The binder, a nanobody, covers a mostly helical surface on a PadR family transcriptional regulator from Microtetraspora. One helix supplies most of this surface, mixing small and hydrophobic side chains with charged ones.

Target: MWEPKNLLSPCLLLLLGERPDHGYELVRRLRPLGIVDGDTSTVYRTLRSLERHGCLCSDWAPSGTGPARRVYRITAKGQAELLSWLGTLEETRRRLDYYMRRLAPLIENRRSHPDGV

Starting nanobody: QVQLVESGGGLVQAGGSLRLSCAASGRTFSTNILGWFRQAPGKEREIVGAIILKLGKAYYADSVRGRVTISRDYAQNTVYLQMNSLKPEDTAVYYCAAIVNRKSDDDDIPDVDVYWGQGTQVTVSS

Backbone model:
């Protein structure tokens, strides 16, 4: 697969690996990663699914002036899932690099030889 | 079936070095990732570093970057964690973990199985 279709899960694990947070702030933190597809409910559904798989845990955090907020934290299993994604992404990157090295000469050589082979 | 045994822990003075070993048995090298984790008293288990076994490429947590090296001996099915310039905050039980991708019944989330070793204690005195 050239474009990973399930980047939301690994991105949420990444953000929570950096620090625990609540879902509202995670939606904001996803923007620099280019994850803008879907609505807020997709993010919360994915958080619940990650928690169900044991990759996250959560607790209600007290708020001094406002309602309690659910704060998510990455677990050791969630960290293992991130490491699995690291391996997958590294392999994909190597394959793409190999493809690009072979593709570029074909484009450059075609400029001096307009008829295809 | 993955069985892992850590060794090489002990008591060391700050600034010292230790090399931890993770000996694997069975068909361990069907796994893609071997990770090193640690757990200090009263804290959650956290990653120290990991190696992509097929590539021999290692990654490290910021808290230990520049002080640790992960390597693999293919002939002996052993992975090493070399730790230098040890600090009292490095005191923990260190675990190796084999991380194996598993097909999930839930199509939303790919899943992993994690096989842990028994752990080895590292104590760094000031």
């Amino acid at each position: 697969m050239w474009e990973p279709k399930n980047l939301l899960s690994p991105c949420l694990l990444l953000l929570l690996g950096e620090r625990p947070d609540h879902g509202y702030e995670l939606v904001r933190r996803l923007r620099p990663l280019g994850i803008v597809d879907g609505d807020t409910s997709t993010v919360y559904r994915t958080l619940r699914s990650l928690e169900r798989h044991g990759c996250l845990c959560s607790d209600w955090a007290p708020s001094g002036t406002g309602p309690a907020r659910r704060v998510y934290r990455i677990t050791a299993k969630g960290q293992a899932e991130l490491l699995s994604w690291l391996g997958t992404l590294e392999e994909t990157r190597r394959r793409l690099d190999y493809y690009m090295r072979r593709l570029a000469p074909l484009i450059e050589n075609r400029r001096s030889h307009p008829d295809g082979v | 079936q993955v069985q892992l045994v850590e060794s090489g822990g002990g008591l060391v003075q700050a600034g010292g070095s230790l090399r931890l070993s993770c000996a694997a048995s069975g068909r361990t090298f069907s796994t893609n990732i071997l990770g090193w984790f640690r757990q200090a008293p009263g804290k959650e288990r956290e990653i120290v570093g990991a190696i992509i076994l097929k590539l021999g490429k290692a990654y490290y947590a910021d808290s230990v970057r520049g002080r640790v090296t992960i390597s693999r001996d293919y002939a002996q099915n052993t992975v090493y964690l070399q730790m230098n310039s040890l600090k009292p905050e490095d005191t923990a039980v260190y675990y190796c973990a084999a991380i194996v991708n598993r097909k999930s019944d839930d199509d939303d989330i790919p899943d992993v199985d994690v096989y842990w070793g028994q752990g080895t204690q590292v104590t760094v005195s000031s």

All structures and all effects of edits here are inferred by computation, not measured. Residues are numbered sequentially along each chain, without an antibody numbering scheme. Each variant is built on the working design, the best so far, and its edits are dropped unless it improves on that design. Residues belong to the binder unless marked as the target's.

Problem: S104, in CDR3, has no steady contact with the target. What does S104N do?

Solution: Predicted binding is about the same. The asparagine only grazes target H53, probably too lightly to matter.

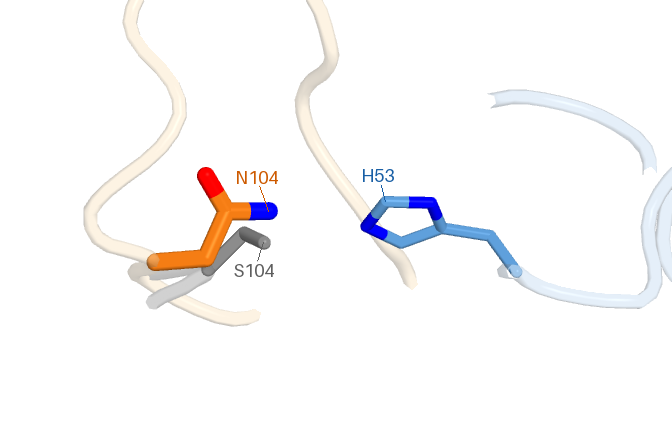
S104N is shown near target H53, with the old side chain in gray, the new one in orange and the target's residues in blue. These views use one predicted model apiece and draw its polar contacts as dashes; the text follows the consensus of the predictions, so the two can differ.

Problem: A50, in CDR2, rests against target L83. How does A50P fare?

Solution: The variant is expected to be a weaker binder. Proline still meets target L83, but framework residue F37 no longer does. The rigid ring may disturb the fit around that leucine.

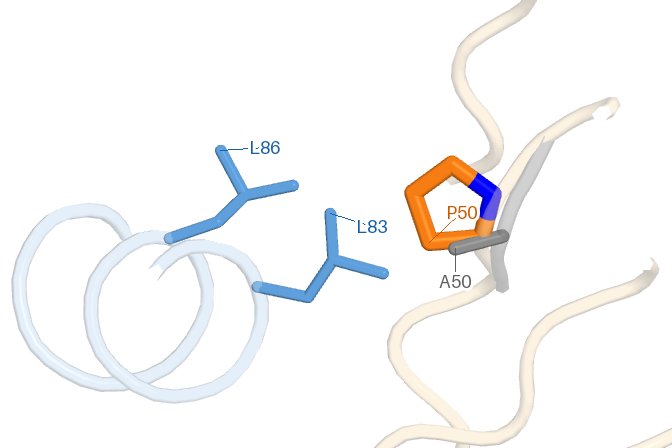
A50P is shown with target L83 and L86.

Problem: Y59, in CDR2, touches target L86 and hydrogen-bonds to target E90. I109, in CDR3, lies against target S49, L50 and H53. What follows from Y59L with I109Y?

Solution: The model sees little difference. Leucine keeps the contact with target L86 but cannot form the hydrogen bond, and tyrosine turns to target S9. F37 shifts from target L83 to A76. Gains and losses may cancel.

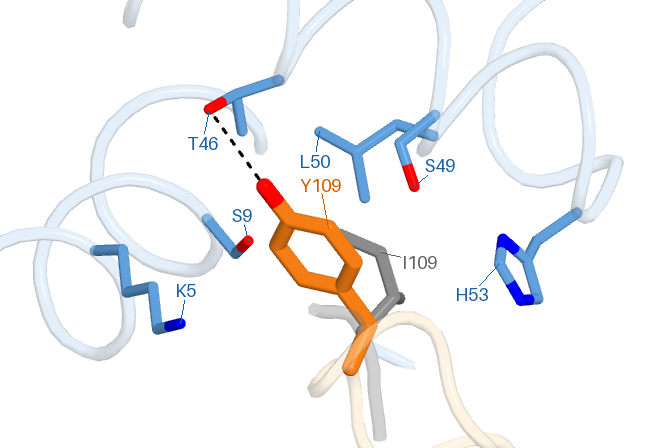
I109Y is shown with target S9, S49, L50 and H53.

Problem: I33 in CDR1 and I99 in CDR3 both touch target L83, and I99 also meets target A80. What happens with I33T and I99K?

Solution: The predicted effect is negative. Threonine stays on target L83 and hydrogen-bonds to its backbone, while lysine leaves target A80 and L83 for a salt bridge with target E81. Y59 also loses its hydrogen bond. The new polar contacts apparently do not repay these losses, though neither edit can be blamed alone.

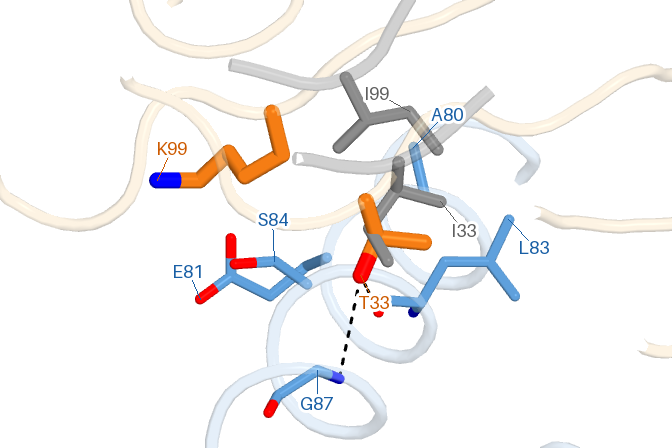
I99K and I33T are shown with target A80, E81, L83 and S84.

Problem: V112, in CDR3, sits against target A80 and E81. What is the effect of V112F?

Solution: This edit is predicted to weaken binding. The ring lies on target S84 instead, while F37 and V114 pick up target A80. Phenylalanine is probably too bulky for the valine's place.

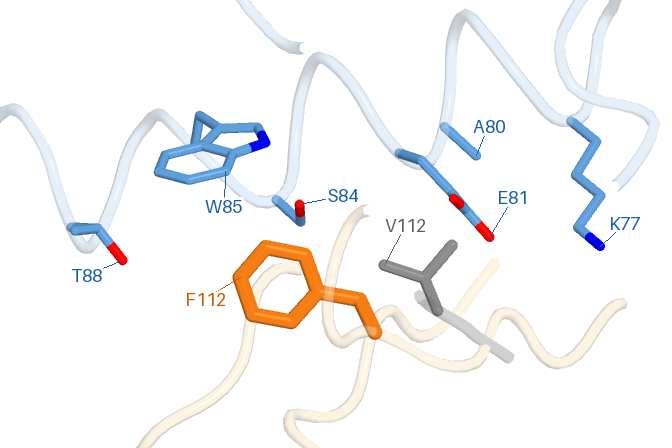
V112F is shown with target A80, E81 and S84.

Problem: In CDR3, D106 has no steady contact and P110 leans on target W85. What do D106N and P110K do together?

Solution: Binding is computed to be essentially unchanged. Lysine stays on target W85 and hydrogen-bonds to target E81, S84 and T88, while asparagine brushes target S49 and H53. The contacts do not explain why the added bonds bring no gain.

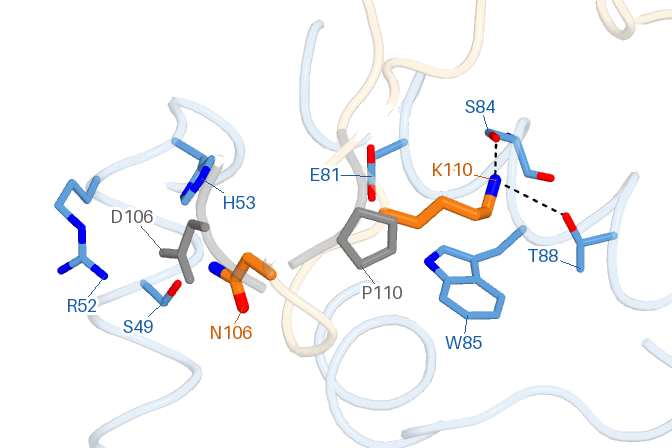
P110K and D106N are shown with target S49, H53, E81, S84, W85 and T88.

Problem: I99 covers target A80 and L83. How does I99E compare?

Solution: The variant is far less likely to bind, by the model, which cannot place it on the target reliably. A carboxylate here would plausibly be stripped of water against a hydrophobic patch and repelled by target E81.

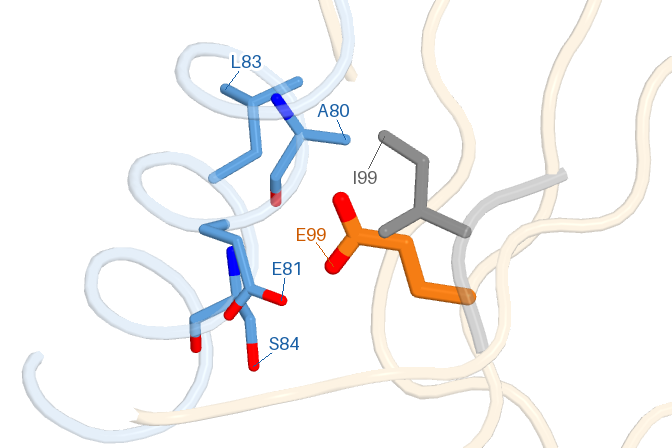
I99E is shown with target A80, E81, L83 and S84.

Problem: L55, in CDR2, lies along target R94. D111, in CDR3, forms a salt bridge with target K77 and sits near the like charge of target E81. What comes of L55N with D111E?

Solution: The pair is computed to be unfavorable. Asparagine holds no steady contact, and glutamate loses the salt bridge, only skimming target H53 and E81. Either loss could be responsible.

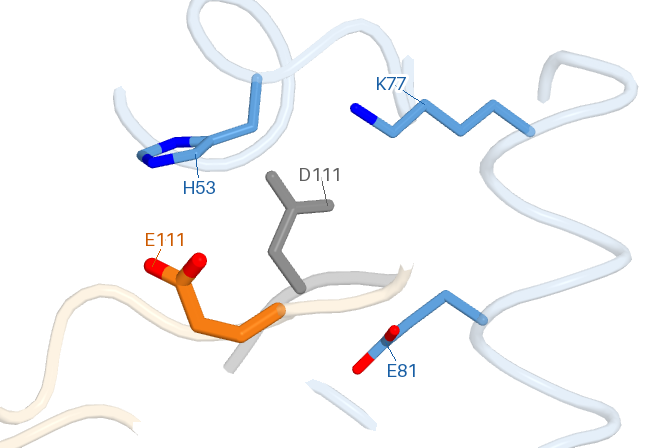
D111E is shown with target H53, K77 and E81.

Problem: L55 touches target R94, and V112 touches target A80 and E81. What about L55E with V112K?

Solution: The predicted effect is strongly negative, and no dependable binding arrangement emerges. Each new charge has an opposite charge nearby on the target, but the hydrophobic contacts given up may matter more. The two edits cannot be separated.

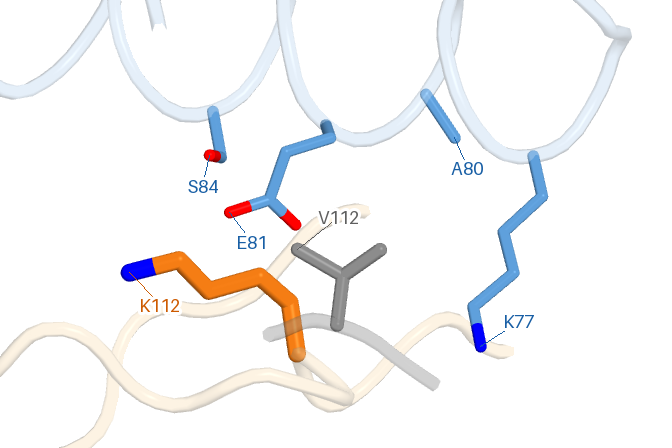
V112K is shown with target K77, A80, E81 and S84.

Problem: I109 meets target S49, L50 and H53, and V112 meets target A80 and E81. How do I109M and V112Y fare?

Solution: A weaker binder is expected. Methionine keeps only target H53. Tyrosine hydrogen-bonds to target E81 but leaves A80 for S84, and N101 loses its hydrogen bond to that serine. As with V112F, bulk at 112 is a likely cause, though methionine may contribute.

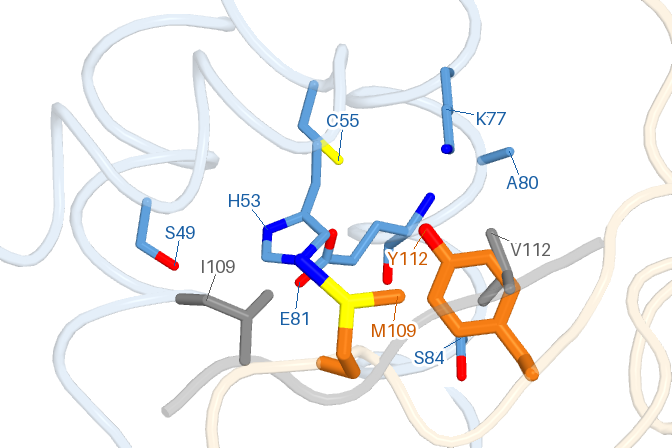
V112Y and I109M are shown with target S49, H53, A80, E81 and S84.

Problem: I99 contacts target A80 and L83, while D108, in CDR3, just brushes target S9. What do I99V and D108N change?

Solution: The predicted effect is neutral. Valine keeps target A80 but loses L83, and asparagine grazes target K5 and N6. Position 99 seems to tolerate a smaller side chain that stays hydrophobic.

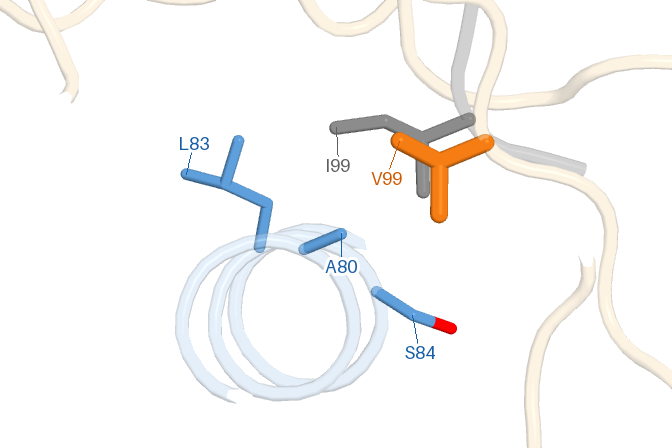
I99V is shown with target A80, L83 and S84.

Problem: P110 rests on target W85. What does P110K do by itself?

Solution: It is predicted to strengthen binding, and it enters the working design. Lysine still lies on target W85, without the hydrogen bonds seen alongside D106N. I109 exchanges target S49 for E81, and N101 loses its bond to target S84. Removing proline may let the loop settle differently while lysine's long carbon chain covers the tryptophan. D106N may have masked this benefit earlier.

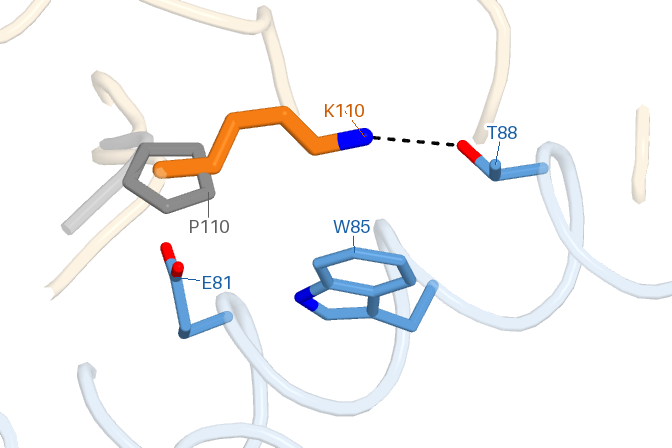
P110K is shown with target E81, W85 and T88.

Problem: In the working design, D108 now forms a salt bridge with target R45, and D111 keeps its own with target K77. What results from D108P with D111E?

Solution: By the model, binding becomes less likely. Proline touches target N6, and glutamate hydrogen-bonds to target H53. Both salt bridges disappear, as does one between D106 and target R52, which together may explain the decline.

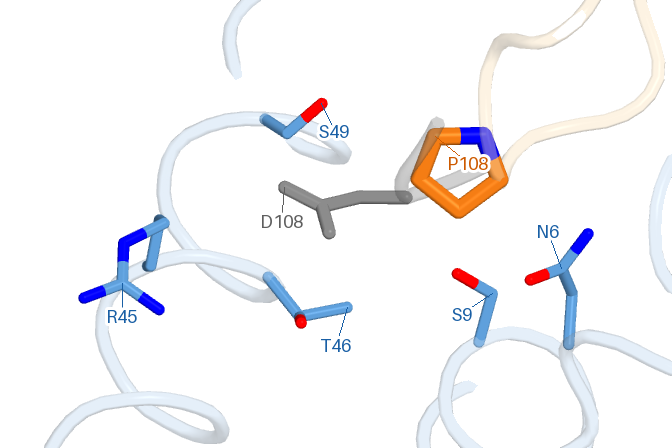
D108P is shown with target N6, S9 and R45.

Problem: I33 touches target L83, and D111 pairs with target K77. What is the effect of I33L with D111L?

Solution: The combination is predicted to weaken binding. L33 touches target L83 and S84, while L111 moves to target H53. Every replacement of D111 has lost the salt bridge and fared worse. This suggests that the aspartate matters, although each came with another edit.

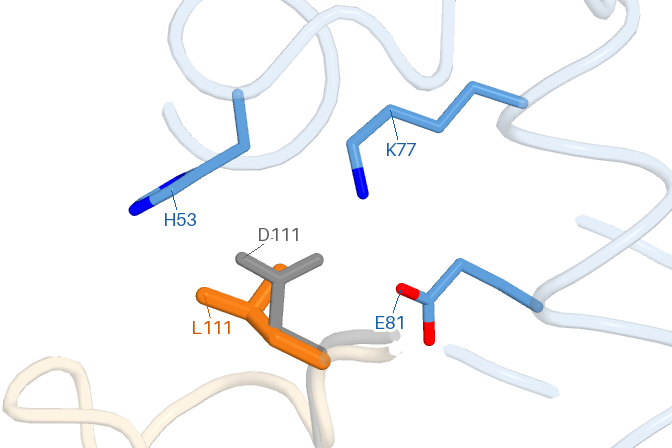
D111L is shown with target H53, K77 and E81.

Problem: T31, in CDR1, has no steady contact, and I109 now lies against target L50, H53 and E81. How do T31V and I109F fare?

Solution: The variant is expected to be a stronger binder, and both edits join the working design. Valine makes no steady contact, and phenylalanine keeps the isoleucine's partners. N101 regains its bond to target S84 and F37 reaches target Q79, while D106 lets go of the target. The ring may fill this site better than the hydroxyl-bearing tyrosine did, but its share is not isolated from that of T31V.

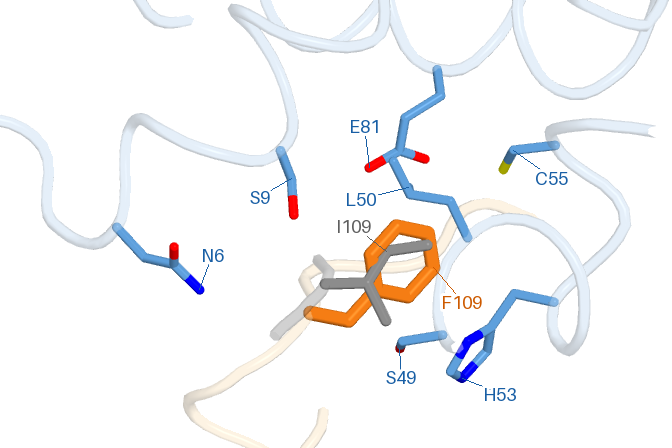
I109F is shown with target L50, H53 and E81.

Problem: I33 sits against target L83. What does I33V do?

Solution: The variant is about as likely to bind, by the model. Valine holds the same contact, so the extra carbon of isoleucine seems dispensable.

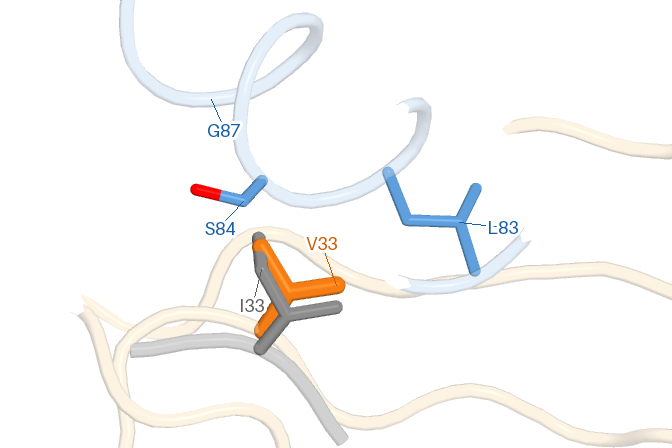
I33V is shown with target L83, S84 and G87.

Problem: I33 touches target L83, and V112 now touches only target E81. What happens with I33V and V112I?

Solution: No clear change in binding is predicted. V33 stays on target L83, and I112 reaches target A80 as well as E81. Since I33V alone was neutral, isoleucine probably fits at 112 without adding much.

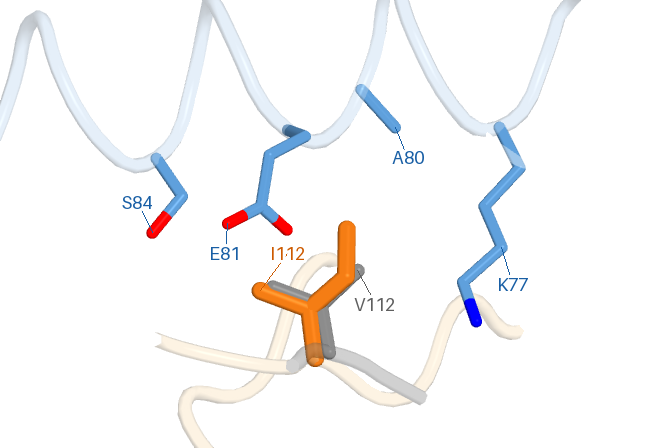
V112I is shown with target K77, A80, E81 and S84.

Problem: G56, in CDR2, has no steady contact, and V112 lies against target E81. What do G56D and V112I bring?

Solution: The computed effect is again neutral. Aspartate finds no steady partner, isoleucine adds target A80, and D108 loses a backbone hydrogen bond to target N6. Position 56 probably lies outside the interface.

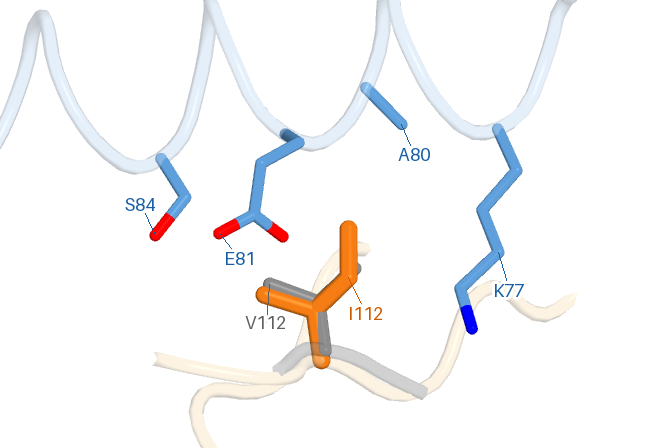
V112I is shown with target A80, E81 and S84.

The best design overall carries T31V, I109F and P110K. It is expected to be a much stronger binder than the starting nanobody, though its modelled interface is only moderately certain.

Final nanobody: QVQLVESGGGLVQAGGSLRLSCAASGRTFSVNILGWFRQAPGKEREIVGAIILKLGKAYYADSVRGRVTISRDYAQNTVYLQMNSLKPEDTAVYYCAAIVNRKSDDDDFKDVDVYWGQGTQVTVSS

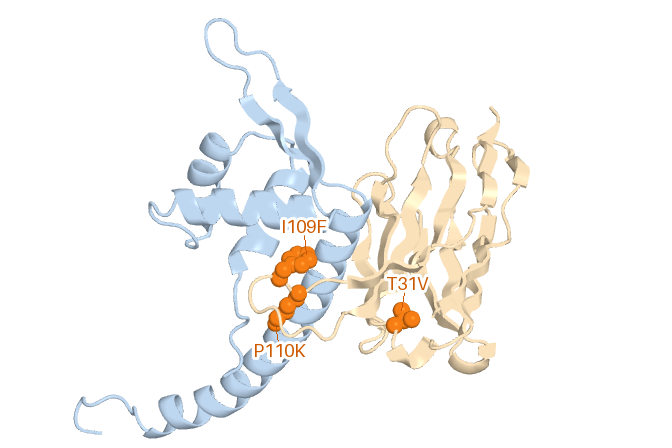
The final complex is shown with the target in pale blue, the binder in pale orange and the side chains that differ from the start as orange spheres.

The predictions favor a close hydrophobic fit around target A80 and L83, supplied by I33, F37, I47, A50 and I99. Isoleucine or valine suits positions 33, 99 and 112. In CDR3, they favor lysine at 110 against target W85, phenylalanine at 109 against target L50, H53 and E81 (tested only with T31V), and aspartate at 111 paired with target K77. In CDR2, they support keeping leucine at 55 along target R94, next to where K57 and Y59 engage target E90.

The predictions disfavor proline at 50, aromatic bulk at 112 and glutamate at 99. On the evidence of paired edits, they also disfavor lysine at 99 or 112, polar residues at 55 and replacing D111. Trading a hydrophobic contact for a possible salt bridge is not predicted to pay on this surface.